# Side-chain preferences at a nanobody interface with E2636_18180

The target is the bacterial nucleoid-associated protein E2636_18180: MRGMGNMQGMMKQMQKMQKQMAEAQEELGTQHFEGSAGGGMVKVTVSGSKEVVNVALDATVVDPEDIEMLQDLIVIATNEAMKKAEETANSTMGQFTKGLNLPGMF

The starting binder is a nanobody of 119 residues: EVQLVESGGGVVQPGGSLRLSCAASGFIIGENYTYWYRQAAGIERELIASITSDGRTRYVDSVKGRFTISRDNSENTMYLQMNSLRAEDTGLYYCAAIVFRRGILSEYWGQGTLVTVSS

Predicted starting complex, target first:
């Protein structure tokens, strides 16, 4: 020991935080986030791992002569769901970096 | 910067008519998909009419033959002509648009205008 006993304590704390982050990431992957468009007639659900889990369409938005509107609504709903997942992931993972002031660590 | 403003709502008797207006700014109404939604008390918004950029119109069955969507590109305004109004047509009427800007599709909504059909 080079007279820096708090360095070992910090290393243990970092290892505990890495484990907690891995657990939080796994738990986040089980969460679902919903986006919608067309007043709720298009709904898209994604997981916290950003996989699309479900697309729900109201039949009144399905028109073979206007597929472009349906495609646009799906894009909008999907991006809303993805944004919610990202915001929750950032909030969840941001907790593990609060209060740490270790240069070069991230 | 994108705004949609509805007007023309009011109180009307069954069988009457109203014409709603939706003034757009920040985009060109005739180049985008635009729609009318309505929301009755305690019910989610429902799409009732739409018009594509090339002018094709679509209506839900409950308003088909009674409502007409149109637009005036010189005024950058969309309209909903509502005829043969019924009590079940009472609600808040919103206009909306899908606008593609800077590589992103977004849906914008107005604040709504109230239509009340009562005797």
């Amino acid at each position: 020991m080079r007279g820096m006993g708090n360095m070992q304590g910090m290393m243990k704390q970092m290892q505990k935080m890495q484990k907690q982050m891995a657990e939080a990431q796994e738990e986040l992957g089980t969460q679902h986030f919903e986006g919608s468009a067309g007043g709720g007639m298009v709904k898209v659900t994604v997981s916290g791992s950003k996989e699309v889990v479900n697309v729900a369409l109201d039949a009144t938005v399905v028109d073979p002569e206007d597929i472009e509107m349906l495609q646009d609504l799906i894009v909008i709903a999907t991006n809303e769901a993805m944004k919610k997942a990202e915001e929750t992931a950032n909030s969840t993972m941001g907790q593990f970096t609060k209060g740490l002031n270790l240069p070069g660590m991230f | 910067e994108v705004q949609l403003v509805e007007s023309g709502g009011g109180v009307v008797q069954p069988g009457g008519s109203l014409r709603l207006s939706c003034a757009a700014s920040g985009f060109i109404i005739g180049e985008n998909y635009t729609y009318w939604y309505r929301q009755a008390a305690g019910i989610e918004r429902e799409l009732i009419a739409s018009i594509t950029s090339d002018g094709r119109t679509r209506y839900v069955d409950s308003v088909k033959g009674r409502f007409t969507i149109s637009r005036d590109n010189s005024e950058n305004t969309m309209y909903l002509q509502m005829n043969s109004l019924r009590a079940e047509d009472t609600g808040l009427y919103y206009c909306a648009a899908i606008v593609f800007r800077r590589g992103i599709l977004s849906e914008y909504w107005g604040q709504g205008t109230l239509v009340t059909v009562s005797s």

Numbering is sequential along each chain and follows no antibody scheme. The site centres on a helical stretch of the target, where acidic Glu68 and Asp72 lie among hydrophobic Met69, Leu73, Val75 and Ile76. The target also presents an acidic loop (Asp63, Glu65 and Asp66) and a glycine loop (Gly38 and Gly39) flanked by strand residues Ala37 and Met41. The binder meets this surface with its framework and its complementarity-determining regions, CDR1 to CDR3.

Each candidate makes several swaps in the template, meaning the best binder so far. All structures are computer models, and all effects on binding are predicted from them rather than measured.

## The helical face and its margins

The first candidate has leucine in place of Tyr33 in CDR1 and, in CDR3, valine in place of Ile98, phenylalanine in place of Leu105 and threonine in place of Ser106. Tyr33 rests against target Asp66, Glu68 and Met69. Ile98 and Leu105 cover the target helix from Asp72 to Ile76, and Ser106 grazes the latter residue. The binder bearing these swaps is predicted to underperform the template by a wide margin. It cannot be placed reliably on the target, so contacts do not explain the loss.

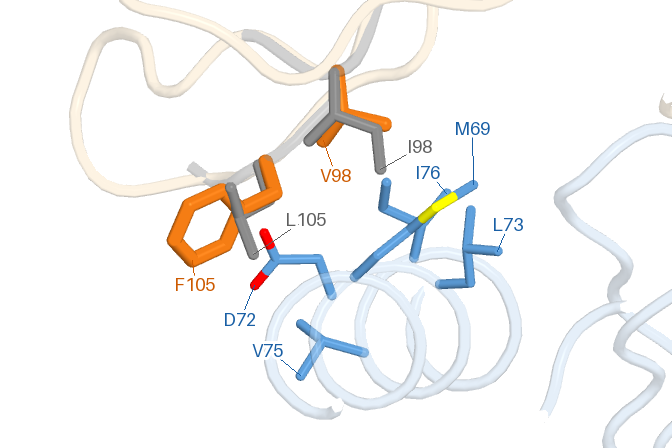
Phenylalanine in place of Leu105 and valine in place of Ile98 are overlaid on the template's pose, with old side chains gray, new ones orange and target residues, including Asp72 and Ile76, blue. Each close-up shows one of several predicted models, with close polar atoms joined by dashes; the discussion ignores those that don't recur across predictions.

The binder is next altered by asparagine in place of Tyr33, tryptophan in place of Tyr35, arginine in place of Leu105 and aspartate in place of Glu107. Tyr35, in CDR1, touches target Met69, while Glu107, in CDR3, hydrogen-bonds to the backbone of target Gly38 and lies against Ile76. The predicted grip is loosened. No dependable pose emerges, though a charge at position 105 may suit the hydrophobic patch poorly.

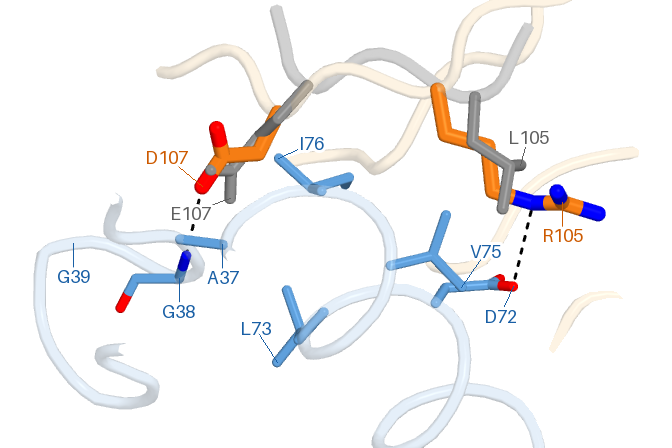
Aspartate in place of Glu107 and arginine in place of Leu105 are shown with target Gly38, Asp72 and Ile76.

Another candidate puts glycine in place of both Arg102, which has no lasting target contact, and Ser106, at the edge of target Ile76. With these CDR3 swaps, predicted binding holds steady and the template stays. Gly106 still grazes Ile76, but binder Tyr33 leaves target Met69, and framework Tyr37 loses its hydrogen bonds to the glycine loop. Neither removed side chain appears essential.

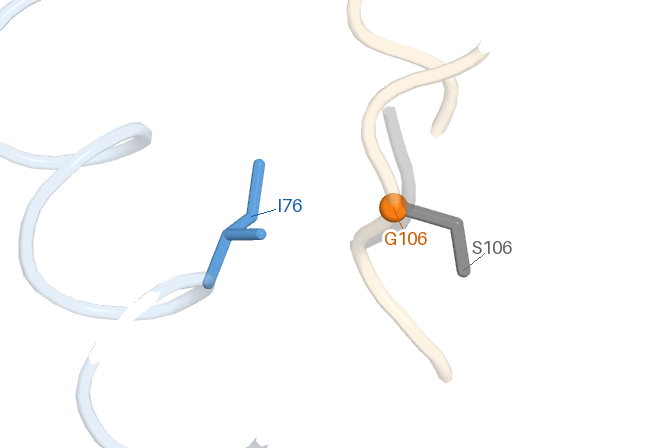
Glycine in place of Ser106 is shown beside target Ile76.

Tyrosine in place of Leu105 and glutamine in place of Ser106 enlarge the pair facing target Asp72, Val75 and Ile76. This binder is expected to underperform the template. Its pose is uncertain, but a ring at position 105 may be too bulky to sit against the helix.

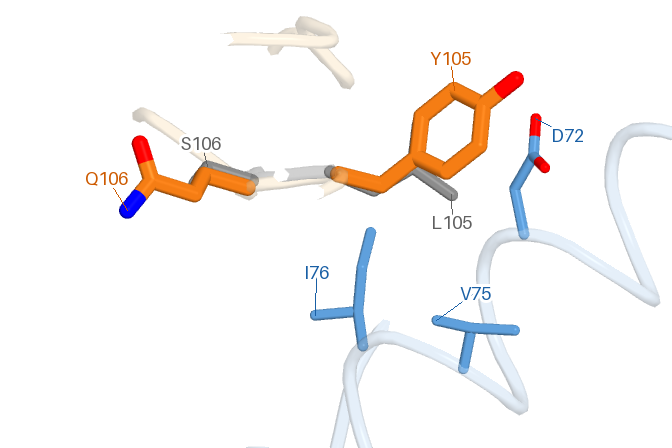
Tyrosine in place of Leu105 and glutamine in place of Ser106 appear with target Asp72, Val75 and Ile76.

The binder then receives glutamine in place of Arg56, tyrosine in place of Arg58, leucine in place of Ile98 and lysine in place of Glu107. In CDR2, Arg56 hydrogen-bonds to the backbone of target Glu65, and Arg58 forms a salt bridge with target Asp63. The computed grip is greatly loosened. No clear pose results, perhaps because contacts with both target loops and the helix are disturbed together.

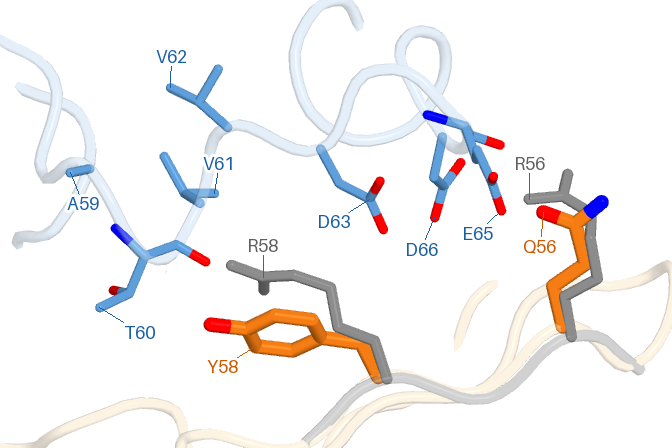
Tyrosine in place of Arg58 and glutamine in place of Arg56 are overlaid on the template's pose near target Asp63 and Glu65.

Phenylalanine in place of Leu105 and tyrosine in place of Ser106 make both residues beside target Ile76 aromatic. With these swaps, predicted binding weakens. The new contacts are unresolved, but the result again suggests limited room at position 105.

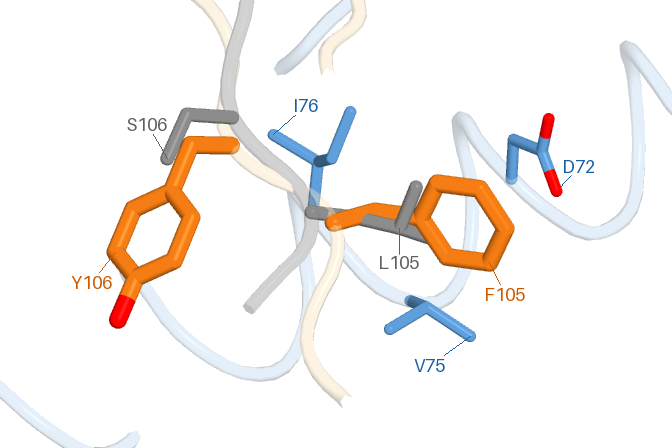
Phenylalanine in place of Leu105 and tyrosine in place of Ser106 appear with target Asp72, Val75 and Ile76.

## The acidic loop and the start of the helix

The next candidate carries phenylalanine in place of both Tyr33 and Ser106, and serine in place of both Arg56 and Glu107, which bond to the target backbone at Glu65 and Gly38 respectively. It underperforms the template in the prediction. No pose can be trusted, although serine is plausibly too short to keep those bonds.

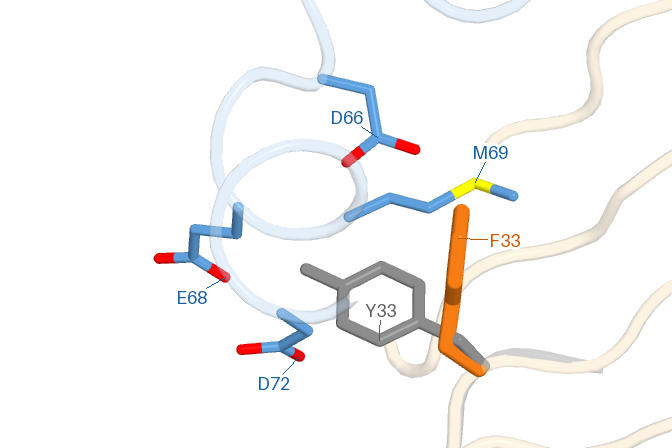
Phenylalanine in place of Tyr33 is overlaid on the template's pose near target Asp66, Glu68 and Met69.

The binder is altered by serine in place of Tyr33 and phenylalanine in place of Arg58, removing a ring beside target Glu68 and the charge paired with Asp63. Its modelled grip stays about as it was. Ser33 makes no persistent contact, while Phe58 leans on target Asp63. Both the old ring and the salt bridge therefore seem dispensable here.

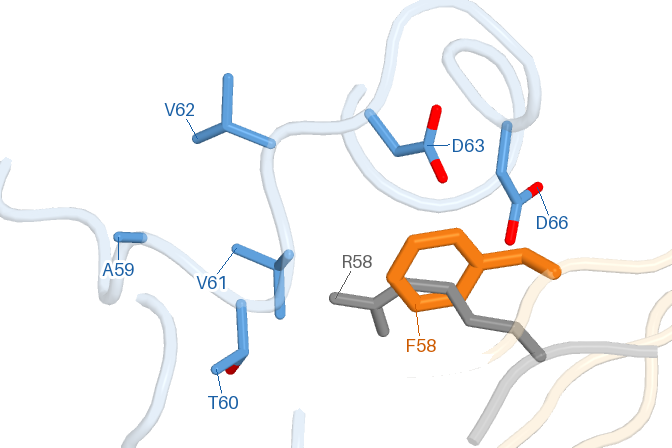
Phenylalanine in place of Arg58 is shown with target Asp63 and Asp66.

Arginine in place of Tyr33 and tryptophan in place of Arg58 revisit the same contacts. With this pair, computed binding holds steady, and the starting design remains the template. Arg33 forms salt bridges with target Asp66, Glu68 and Asp72, and Trp58 hydrogen-bonds to Asp63, but binder Tyr37 loses its bonds to the glycine loop. That loss, or the cost of stripping water from charged groups, may offset the gains.

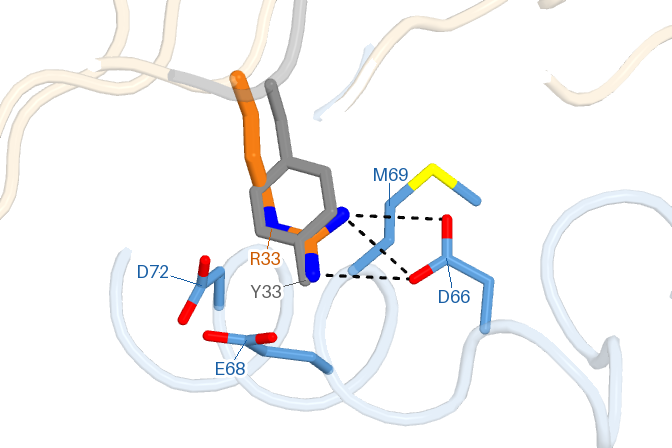
Arginine in place of Tyr33 is shown with target Asp66, Glu68 and Asp72.

Serine is then put in place of both Tyr33, which covers target Asp66, Glu68 and Met69, and Thr52, a CDR2 residue that brushes Asp66. The binder bearing these swaps is predicted to outperform the template, and it becomes the new one. Neither serine holds a steady contact. In the framework, Tyr37 gives up its glycine-loop hydrogen bonds and meets target Met41, while Trp109 reaches target Gly38. Smaller side chains may let the binder settle differently, although Ser33 brings no gain when paired with Phe58.

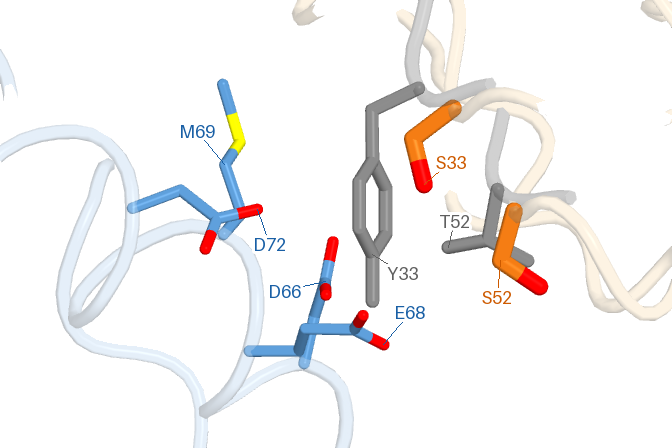
Serines in place of Tyr33 and Thr52 appear with target Asp66, Glu68 and Met69.

## The helix between the two loops

This template is altered by asparagine in place of each of Arg58, Ile98 and Leu105, and tyrosine in place of Glu107. The old residues span the target from Asp63 across the helix to Gly38. The predicted grip is sharply loosened. The pose is undetermined, but short polar amides are probably poor partners for target Leu73, Val75 and Ile76.

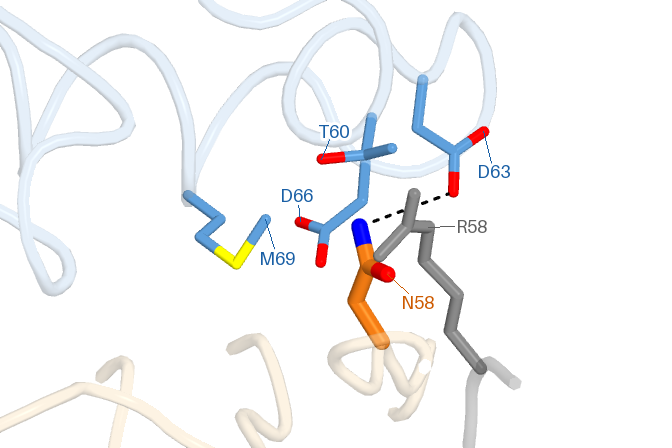
Asparagine in place of Arg58 is shown with target Asp63 and Asp66.

The next candidate has histidine in place of Ile98, which lies against target Asp72, Leu73 and Ile76, and arginine in place of Phe100, a CDR3 residue without a stable contact. With these swaps, predicted binding improves, and both enter the template. His98 keeps the packing and adds a hydrogen bond to target Asp72, which seems apt for a partly acidic, partly hydrophobic surface. Arg100 finds no steady partner, but its charge may help from a distance.

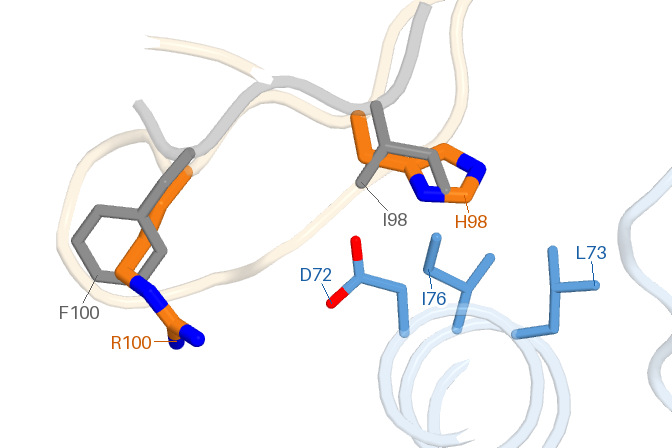
Histidine in place of Ile98 and arginine in place of Phe100 appear with target Asp72, Leu73 and Ile76.

Histidine in place of Arg58 and tyrosine in place of Glu107 change the partners of target Asp63 and Gly38 respectively. This binder is expected to fall far short of the template, and it has no reliable pose. Because position 58 has tolerated other rings, suspicion falls more on Tyr107.

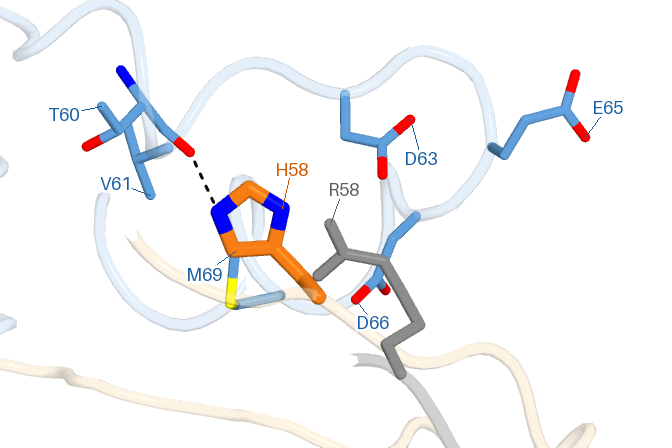
Histidine in place of Arg58 is shown with target Asp63, Glu65 and Asp66.

The binder is next given arginine in place of both Ser33 and Ser53, methionine in place of Tyr35 and tyrosine in place of His98. In the template, Ser33 and His98 hydrogen-bond to target Asp72, Ser53 of CDR2 bonds to target Glu68, and Tyr35 touches target Met69. The computed grip is essentially unchanged, and the swaps are not kept. Arg33 bridges to target Asp66, Glu68 and Asp72, and Arg53 to the last two. Met35 and Tyr98 preserve the packing, but the hydrogen bond from position 98 disappears. Extra salt bridges again seem to bring little net benefit.

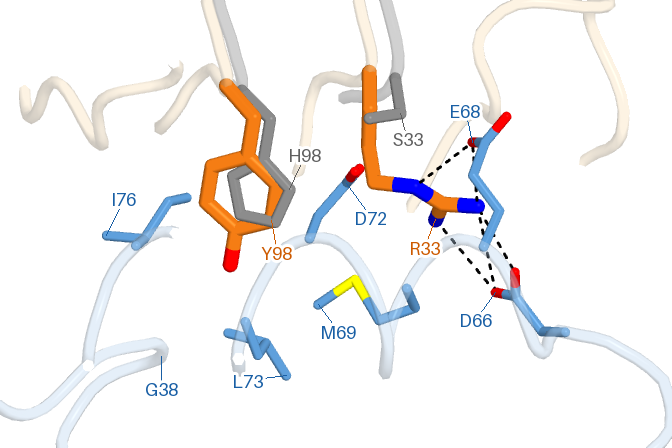
Tyrosine in place of His98 and arginine in place of Ser33 appear with target Asp66, Glu68, Asp72 and Ile76.

## The glycine loop and the surface around Ile76

Lysine in place of Ser33 and phenylalanine in place of Glu107 replace residues that hydrogen-bond to target Asp72 and Gly38 respectively. With them, predicted binding weakens severely. No pose is established, but a phenylalanine side chain cannot reproduce glutamate's hydrogen bond, which may contribute.

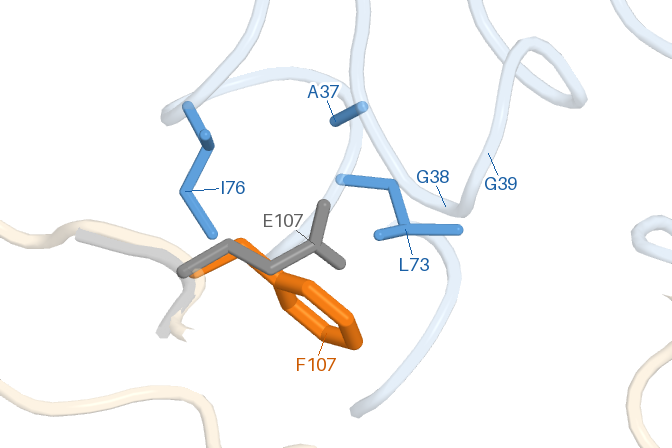
Phenylalanine in place of Glu107 is overlaid on the template's pose near target Ala37, Gly38 and Ile76.

Another candidate carries lysine in place of Arg56 and histidine in place of Arg58 at the acidic loop, arginine in place of Leu105 on the helix, and isoleucine in place of Glu107 at target Gly38. It is predicted to underperform the template greatly. Its placement is uncertain, although a bulky residue at 105 and the loss of Glu107 both echo earlier setbacks.

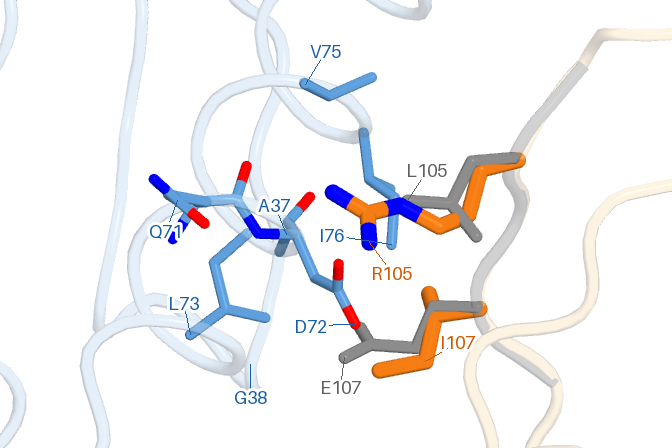
Arginine in place of Leu105 and isoleucine in place of Glu107 are overlaid on the template's pose near target Gly38, Asp72 and Ile76.

The binder is altered by threonine in place of Ile28, glycine in place of Ser50, alanine in place of Leu105 and valine in place of Ser106. Ile28, in CDR1, has no regular contact, and Ser50, in CDR2, grazes target Asp66. Leu105 covers target Asp72, Val75 and Ile76, with Ser106 alongside. The modelled grip is tightened, and this candidate becomes the template. Ala105 retains target Asp72 and Ile76, while Val106 only brushes Ile76. Binder Arg100 now forms a salt bridge with target Asp72, and binder Arg58 bonds to the backbone of target Thr60. Alanine may allow CDR3 a closer approach, but no single swap can be credited.

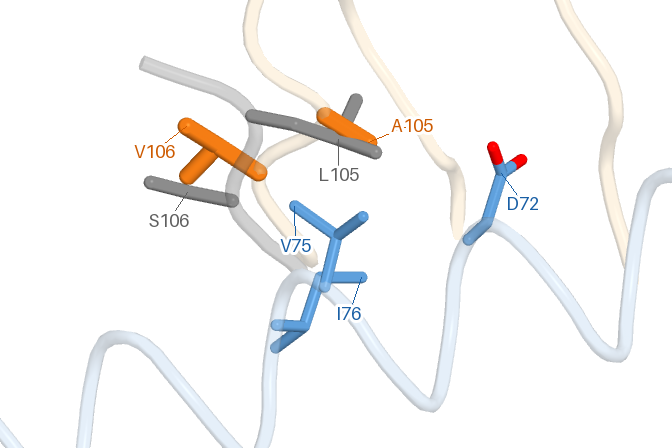
Alanine in place of Leu105 and valine in place of Ser106 appear with target Asp72, Val75 and Ile76.

Tyrosine in place of Ser53 and aspartate in place of Glu107 change the hydrogen-bond partners of target Glu68 and Gly38. With these swaps, predicted binding weakens greatly. Asp107 keeps glutamate's contacts, whereas Tyr53 hardly reaches target Glu68 and binder His98 loses its bond to Asp72. New links, including binder Tyr35 to target Asp66 and binder Glu44 to target Lys43, apparently fail to compensate. The lost bonds to the helix may therefore matter as much as the shortening at 107.

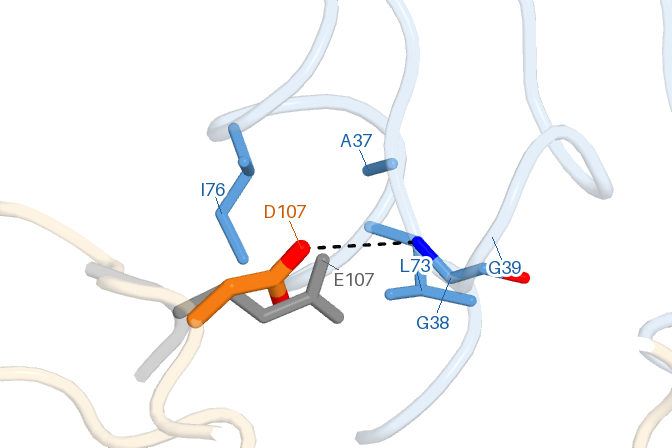
Aspartate in place of Glu107 is shown with target Gly38 and Ile76.

## The interface as a whole

The best design carries Thr28, Ser33, Gly50, Ser52, His98, Arg100, Ala105 and Val106. It is predicted to bind far better than the starting nanobody, and its interface is modelled with moderate confidence.

Its sequence is: EVQLVESGGGVVQPGGSLRLSCAASGFTIGENSTYWYRQAAGIERELIAGISSDGRTRYVDSVKGRFTISRDNSENTMYLQMNSLRAEDTGLYYCAAHVRRRGIAVEYWGQGTLVTVSS

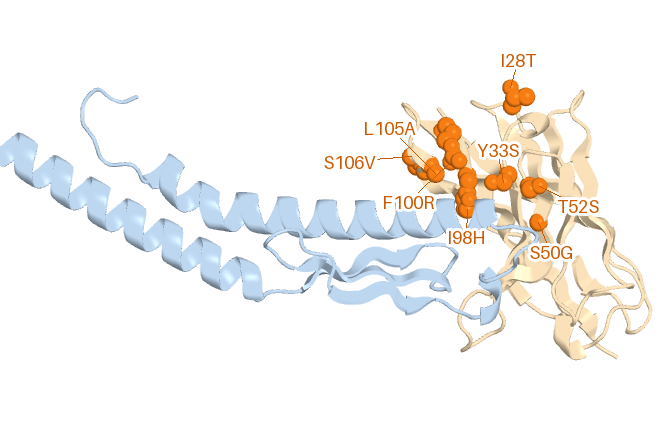
The final complex shows the target in pale blue and the binder in pale orange, with side chains that differ from the start as orange spheres.

The predictions favor a binder that matches the mixed chemistry of the target helix. Histidine at 98 packs against target Leu73 and Ile76 while bonding to Asp72, arginine at 100 pairs with that same aspartate, and serine at 53 bonds to target Glu68. Large aromatic or aliphatic side chains at binder positions 35, 37, 47 and 109 cover target Met69, Met41 and Gly38. Binder Arg58 engages the acidic loop, although phenylalanine and tryptophan appear tolerable there. Small residues at 33, 50, 52 and 105 accompany the gains, always in combination with other swaps.

The predictions also favor keeping binder Glu107 against target Gly38 and Ile76, since every candidate that replaces it fares worse, though none replaces it alone. They discourage aromatic, long charged or amide side chains at 105, and they show no net reward for crowding arginines into positions 33 and 53 to meet the target's acids.